# Mutating a nanobody against a winged helix-turn-helix regulator

The surface this nanobody covers is a stretch of β-strands, with neighbouring helices and loops, on a winged helix-turn-helix transcriptional regulator from Bacillota. It mixes acidic side chains with exposed aliphatic ones.

Target sequence, possibly one domain of the protein: MNTEEAQCPIETTLRMINGKWKLRIIKELLHSNIRFGQILKNIPDISPKVLSQQLKEMEEDGIIERIVISEMPPNVEYVLTDMGESLLNVFKEIKRWGMFNLLNYEKKSVKCLQCRQCQDTKYNC

Starting nanobody: QVQLQESGGGLVQAGGSLRLSCAVSGILVSLSQMYWYRQAPGKQRELVAIITVLGKLVYADSAKGRFTISRDNTKNTVYLQMDNLKPEDTAVYYCNARQNGADYWGQGTQVTVSS

Predicted starting complex, target first:
Amino acid sequence: MNTEEAQCPIETTLRMINGKWKLRIIKELLHSNIRFGQILKNIPDISPKVLSQQLKEMEEDGIIERIVISEMPPNVEYVLTDMGESLLNVFKEIKRWGMFNLLNYEKKSVKCLQCRQCQDTKYNC
Amino acid sequence: QVQLQESGGGLVQAGGSLRLSCAVSGILVSLSQMYWYRQAPGKQRELVAIITVLGKLVYADSAKGRFTISRDNTKNTVYLQMDNLKPEDTAVYYCNARQNGADYWGQGTQVTVSS
């Protein structure tokens, strides 16, 4: 009797955040709730079609929520959910691992997210 | 068992103020995304305010400048301070908590603003 392999939670989590765009979108949402147009301005190399698809995927995965701020005039913003905000700790550990194990980062300070602690200290995070 | 209990509603004259409270048990407010919604008769429920786990504040345009969401983690309570109230603010106000995909609602409290 063959044992079916359960979906690995690491693999599932990585699928939810993988690709060229999702980390950059999360970065934009960490400090403000942002309308579609502002996200597009802040990530100038993404197309509106691709951004729309990325936001839809992230909403379906539960990482972000689309918030109706007003109906007249229509105003919609995006916010990280509690699940989305909790990913910050995961990214901090990934960043820490990369800084210790990848030689190119030892020569330069590189910021991947808007980490307030890393910005406010005299030492590397 | 998770319970959310709103209080502080009532009748108030236009221009007045009310402070709504949402007492929470069974989950921690500090680990939850907390919402205030309202629903007037014949209308869809609409967002009023959000406070996220990290403490970010979001307000509907109808609430900006007049309403303030806050929380007291030691009392496990969320508040909505409503100032300069208008008859259009008349509604049942609901507290909502979301944590790890779970969704919890209070029973609502009536706010009535008279002219």
């Amino acid at each position: 009797m063959n044992t079916e392999e359960a979906q690995c939670p690491i693999e599932t989590t990585l699928r939810m955040i993988n690709g060229k765009w999702k980390l950059r979108i999360i970065k934009e949402l960490l400090h403000s709730n942002i309308r579609f147009g502002q996200i597009l301005k802040n990530i100038p190399d993404i197309s509106p079609k691709v951004l729309s698809q990325q936001l839809k995927e992230m909403e379906e995965d539960g990482i972000i929520e689309r918030i109706v701020i007003s109906e007249m005039p229509p105003n919609v913003e995006y916010v990280l959910t509690d699940m989305g905000e909790s990913l910050l700790n995961v990214f901090k550990e990934i960043k820490r691992w990369g800084m210790f194990n990848l030689l190119n980062y030892e020569k330069k300070s590189v910021k991947c997210l808007q980490c307030r602690q890393c910005q406010d200290t005299k030492y590397n995070c | 068992q998770v319970q959310l209990q709103e209080s502080g509603g009532g009748l108030v004259q236009a221009g007045g103020s009310l402070r709504l409270s949402c007492a929470v048990s069974g989950i921690l407010v500090s680990l939850s995304q907390m919402y205030w919604y309202r629903q007037a008769p014949g209308k869809q429920r609409e967002l009023v305010a959000i406070i996220t786990v990290l403490g970010k504040l979001v307000y509907a345009d109808s609430a900006k400048g007049r309403f303030t969401i806050s929380r007291d983690n030691t009392k496990n309570t969320v508040y909505l301070q409503m100032d300069n109230l208008k008859p259009e603010d008349t509604a049942v106000y609901y507290c909502n908590a979301r944590q790890n995909g779970a969704d919890y609602w209070g029973q609502g409290t009536q706010v009535t603003v008279s002219s």

Numbering runs sequentially along each chain, without an antibody scheme. All structures here are computed, and every verdict on binding is a prediction from the modelled interface, not a measurement.

At the outset, the binder's CDR1 and CDR3 meet target E65, T81 and D82. CDR2 spreads across target L29, S32, N33, I67 and E85, and framework D61 reaches target I69 and S70. Each design mutates the incumbent, the best sequence so far, and is compared with it.

## 1. Q33R/I50Y

Q33R/I50Y is predicted to weaken binding sharply. In the incumbent, CDR1 Q33 rests against target T81 and CDR2 I50 against target I67, but the mutant cannot be placed reliably. Both replacements are larger, so crowding is plausible, though either could be responsible.

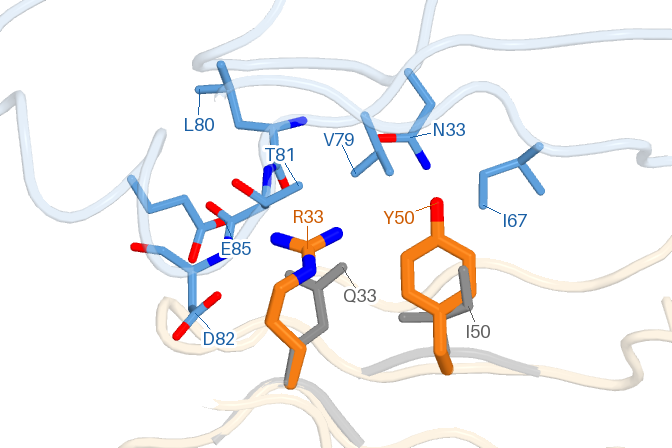
Q33R/I50Y laid onto the earlier pose near target I67, T81 and D82, with old side chains gray, new ones orange and target residues blue. Each close-up shows one of several predicted models, with close polar atoms joined by dashes; the text counts only contacts that most of the models share.

## 2. L54F/N100H

With L54F/N100H, predicted binding is much weaker. CDR2 L54 lies against target E85 and makes a backbone hydrogen bond to it, while CDR3 N100 makes one to target D82. The two rings leave no trustworthy pose, so we cannot see which contact suffers.

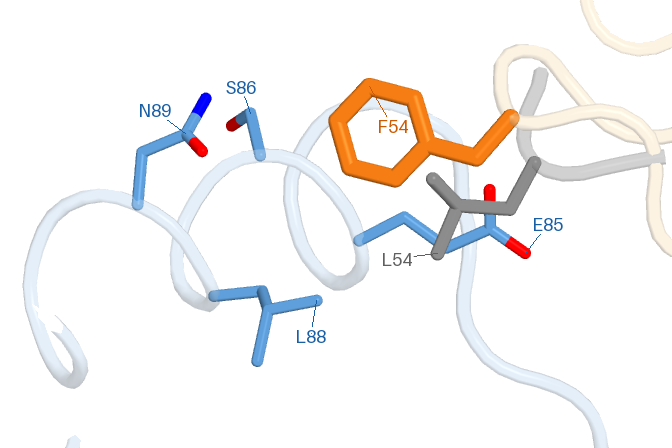
L54F beside target E85, S86, L88 and N89.

## 3. V53N/L57S

A large predicted loss of binding follows V53N/L57S. Within CDR2, V53 has a backbone hydrogen bond to target E85, and L57 only grazes target N33. The mutant's placement is uncertain. Making both aliphatic residues polar might unsettle the loop, but their effects cannot be separated.

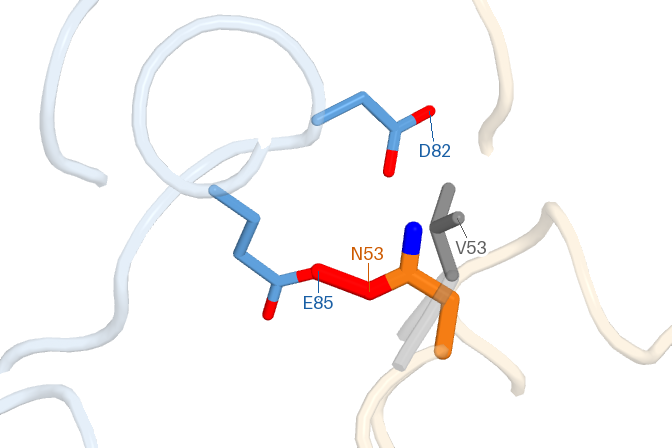
V53N near target D82 and E85.

## 4. V53R/R98N

V53R/R98N is predicted to weaken binding severely. It removes the salt bridge from CDR3 R98 to target E65 and puts a long cation in place of V53, beside target E85. No convincing complex emerges. Losing the bridge is a reasonable suspect, although the new arginine could also be at fault.

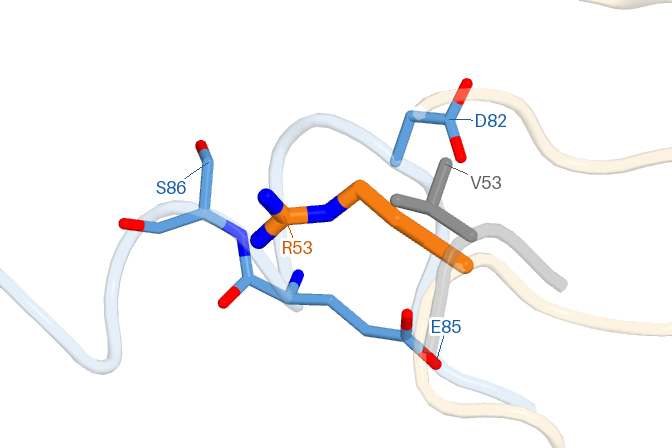
V53R with target D82, E85 and S86.

## 5. Q99L

Q99L is predicted to weaken binding. Glutamine and leucine at this CDR3 position both just brush target D82, so the contacts do not explain the loss.

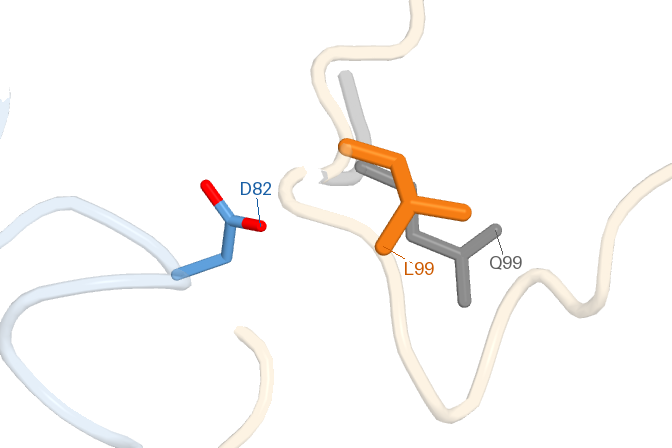
Q99L next to target D82.

## 6. L57S/Y59R

Predicted binding drops steeply with L57S/Y59R. These CDR2 residues are peripheral, with L57 skimming target N33 and Y59 skimming target I69, yet the mutant has no dependable pose. They may support the binder's own structure. L57S also appears in design 3, but never alone.

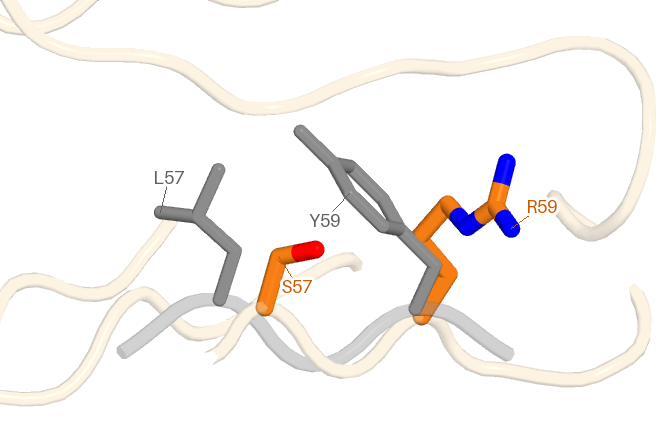
L57S/Y59R, with no target residue close enough to draw.

## 7. V53P

For V53P, the prediction is weaker binding. Proline settles against target D82, but the backbone hydrogen bond to target E85 disappears. Proline has no amide hydrogen to donate, and in this sequence the new packing apparently does not compensate.

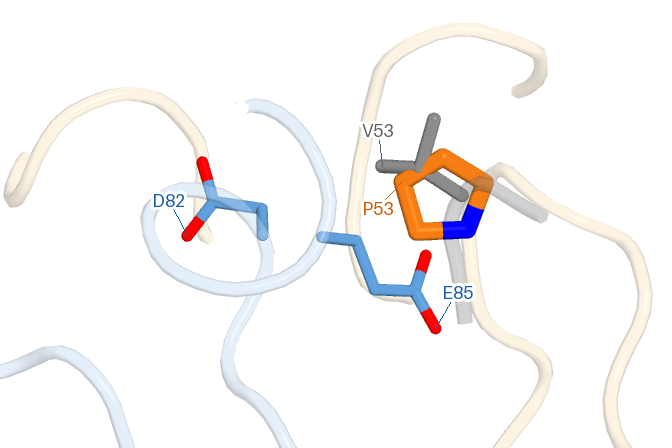
V53P alongside target D82 and E85.

## 8. R98K

R98K is predicted to strengthen binding, and it becomes the incumbent. Lysine keeps the salt bridge that arginine makes with target E65. Its smaller charged group may fit more comfortably, but the retained bridge alone does not explain the gain.

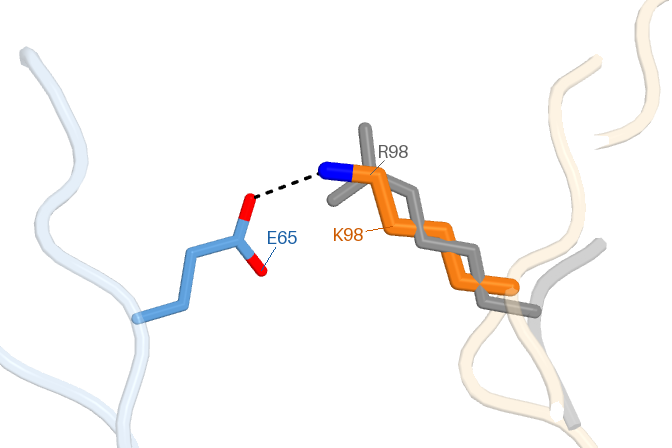
R98K and target E65.

## 9. Y35L

Y35L brings a large predicted weakening of binding. CDR1 Y35 both lies against target E65 and hydrogen-bonds to it, whereas the leucine mutant finds no credible pose. Leucine has neither the reach nor the hydroxyl of tyrosine. Since it is the only mutation, this suggests that Y35 is an anchor.

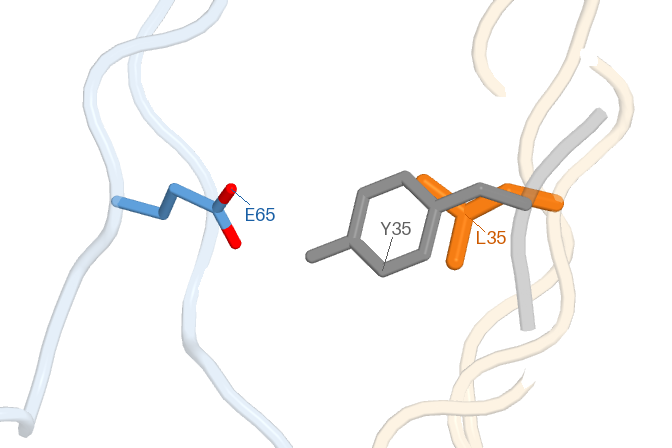
Y35L near target E65.

## 10. N100D

Binding is predicted to weaken with N100D. The backbone hydrogen bond to target D82 survives, but a carboxylate now sits close to that aspartate, and repulsion is the likely cost. Binder V53 also loses the packing against target D82 that it has in the incumbent.

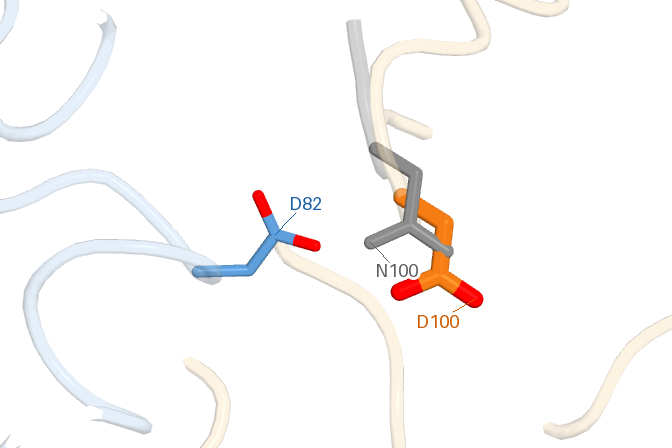
N100D beside target D82.

## 11. Q33M/V53P

Q33M/V53P is predicted to strengthen binding and joins K98 in the new incumbent. Binder Q33 makes only glancing contact with target E65 and V79 through D82, while methionine nestles against T81 and D82. Proline keeps position 53 against target D82 but again gives up the hydrogen bond to E85.

The flexible, nonpolar methionine may fill this space better than glutamine. V53P is unfavourable in design 7, but that sequence lacks both M33 and K98, so neither mutation here can take sole credit.

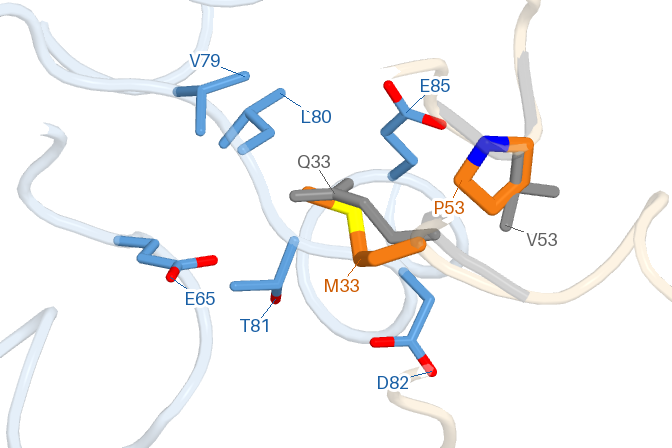
Q33M/V53P with target E65, V79, L80, T81, D82 and E85.

## 12. Q99L

On this incumbent, Q99L leaves predicted binding essentially unchanged and is not kept. Both side chains again make marginal contact with target D82. The contrast with design 5 suggests that its effect depends on the surrounding sequence.

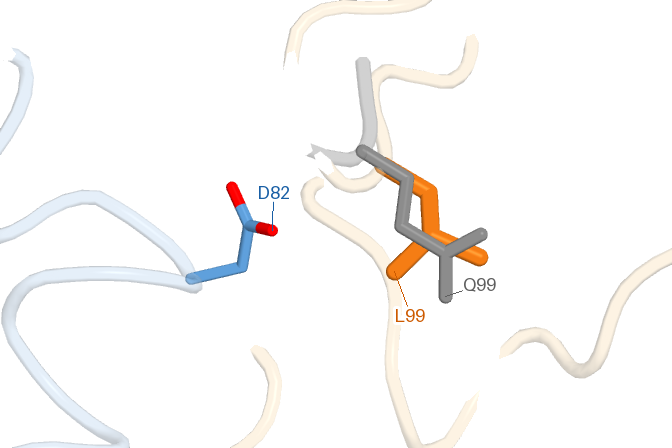
Q99L near target D82.

## 13. M33F/N100S

M33F/N100S is predicted to weaken binding greatly. The incumbent has M33 against target T81 and D82, and N100 bonded through the backbone to D82. The mutant gives no reliable complex. A rigid ring may not fit where methionine does, though serine could contribute too.

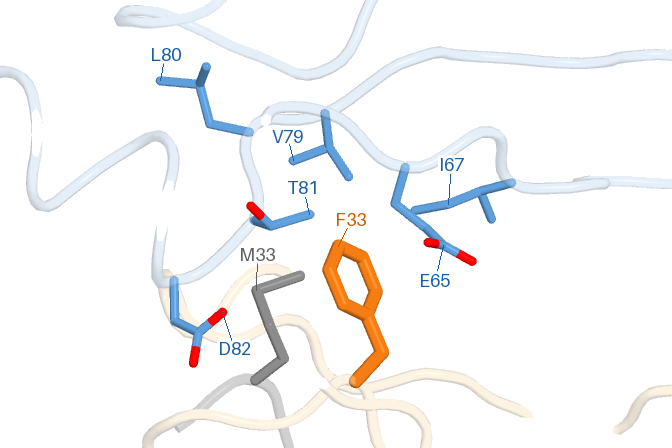
M33F among target E65, I67, V79, L80, T81 and D82.

## 14. Q99R/N100Y

Predicted binding holds about level with Q99R/N100Y, so the incumbent stays. Like glutamine, R99 hardly reaches target D82. Y100 retains the backbone hydrogen bond to D82 and adds packing against target D82 and M83. There is evidently room for a ring, but the pair brings no net benefit.

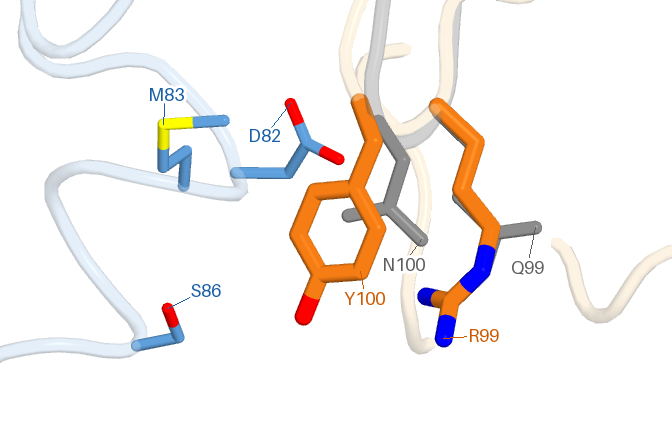
Q99R/N100Y near target D82, M83 and S86, with the old binder laid onto the new pose.

## 15. L54Y

L54Y is predicted to weaken binding. Tyrosine preserves leucine's backbone hydrogen bond and packing with target E85, adds a hydrogen bond to that residue's backbone, and reaches target L88. These contacts do not account for the loss. An aromatic ring may strain the fit, which would also be consistent with L54F in design 2.

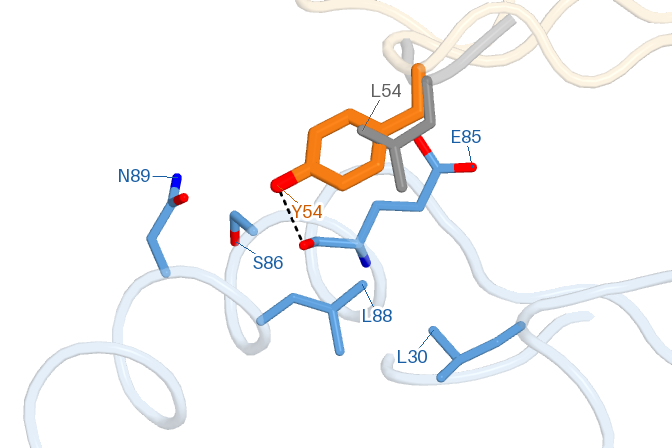
L54Y with target L30, E85, S86, L88 and N89.

## 16. N100Q

N100Q makes no appreciable difference to predicted binding and is not adopted. The longer neutral amide keeps the backbone hydrogen bond to target D82, as expected for a contact that does not use the binder's side chain.

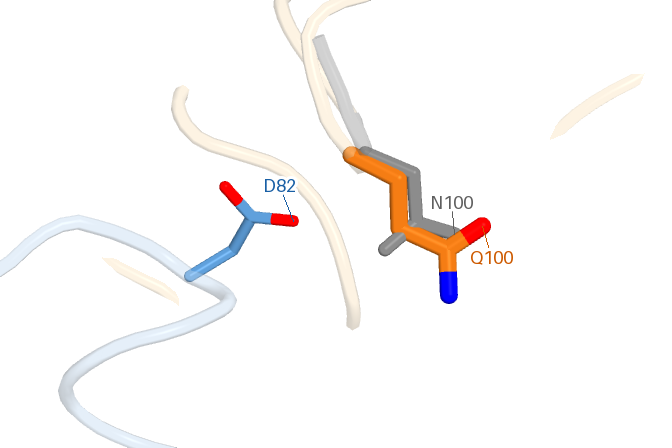
N100Q beside target D82, with the old binder laid onto the new pose.

## The resulting nanobody

The best sequence is design 11, carrying Q33M/V53P/R98K. It is predicted to bind much more strongly than the start, with moderate confidence in the modelled interface.

Final sequence: QVQLQESGGGLVQAGGSLRLSCAVSGILVSLSMMYWYRQAPGKQRELVAIITPLGKLVYADSAKGRFTISRDNTKNTVYLQMDNLKPEDTAVYYCNAKQNGADYWGQGTQVTVSS

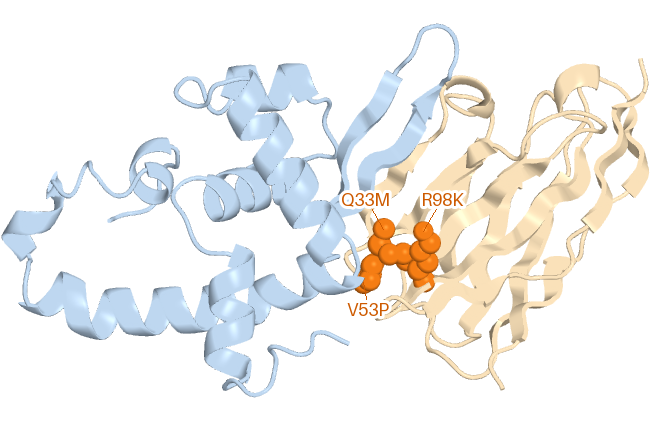
The whole final complex, with the target pale blue, the binder pale orange and the side chains of Q33M/V53P/R98K as orange spheres.

## What this target wants

The predictions favour a binder that meets target E65 with a tyrosine at position 35 and a cation at 98, preferably lysine. Against target T81 and D82 they favour M33 with P53, a combination supported only as a pair alongside K98. Position 100 bonds through its backbone to target D82 and accepts asparagine, glutamine or, together with R99, tyrosine. At target E85, binder T52 supplies a hydrogen bond and packing, and leucine is preferred to tyrosine at 54.

The remaining contacts are modelled but never tested singly. Binder I50 provides an aliphatic partner for target I67, K56 hydrogen-bonds to the backbone of target L29 and L30, L57 and V58 meet target N33, and D61 hydrogen-bonds with target I69 and S70.

The predictions argue against an acid at binder position 100, leucine at 35, and proline at 53 on its own. Arginine or phenylalanine at 33, polar residues at 53 and serine at 57 deserve caution, though they appear only in double mutants. On this surface, extra contacts alone do not guarantee stronger predicted binding.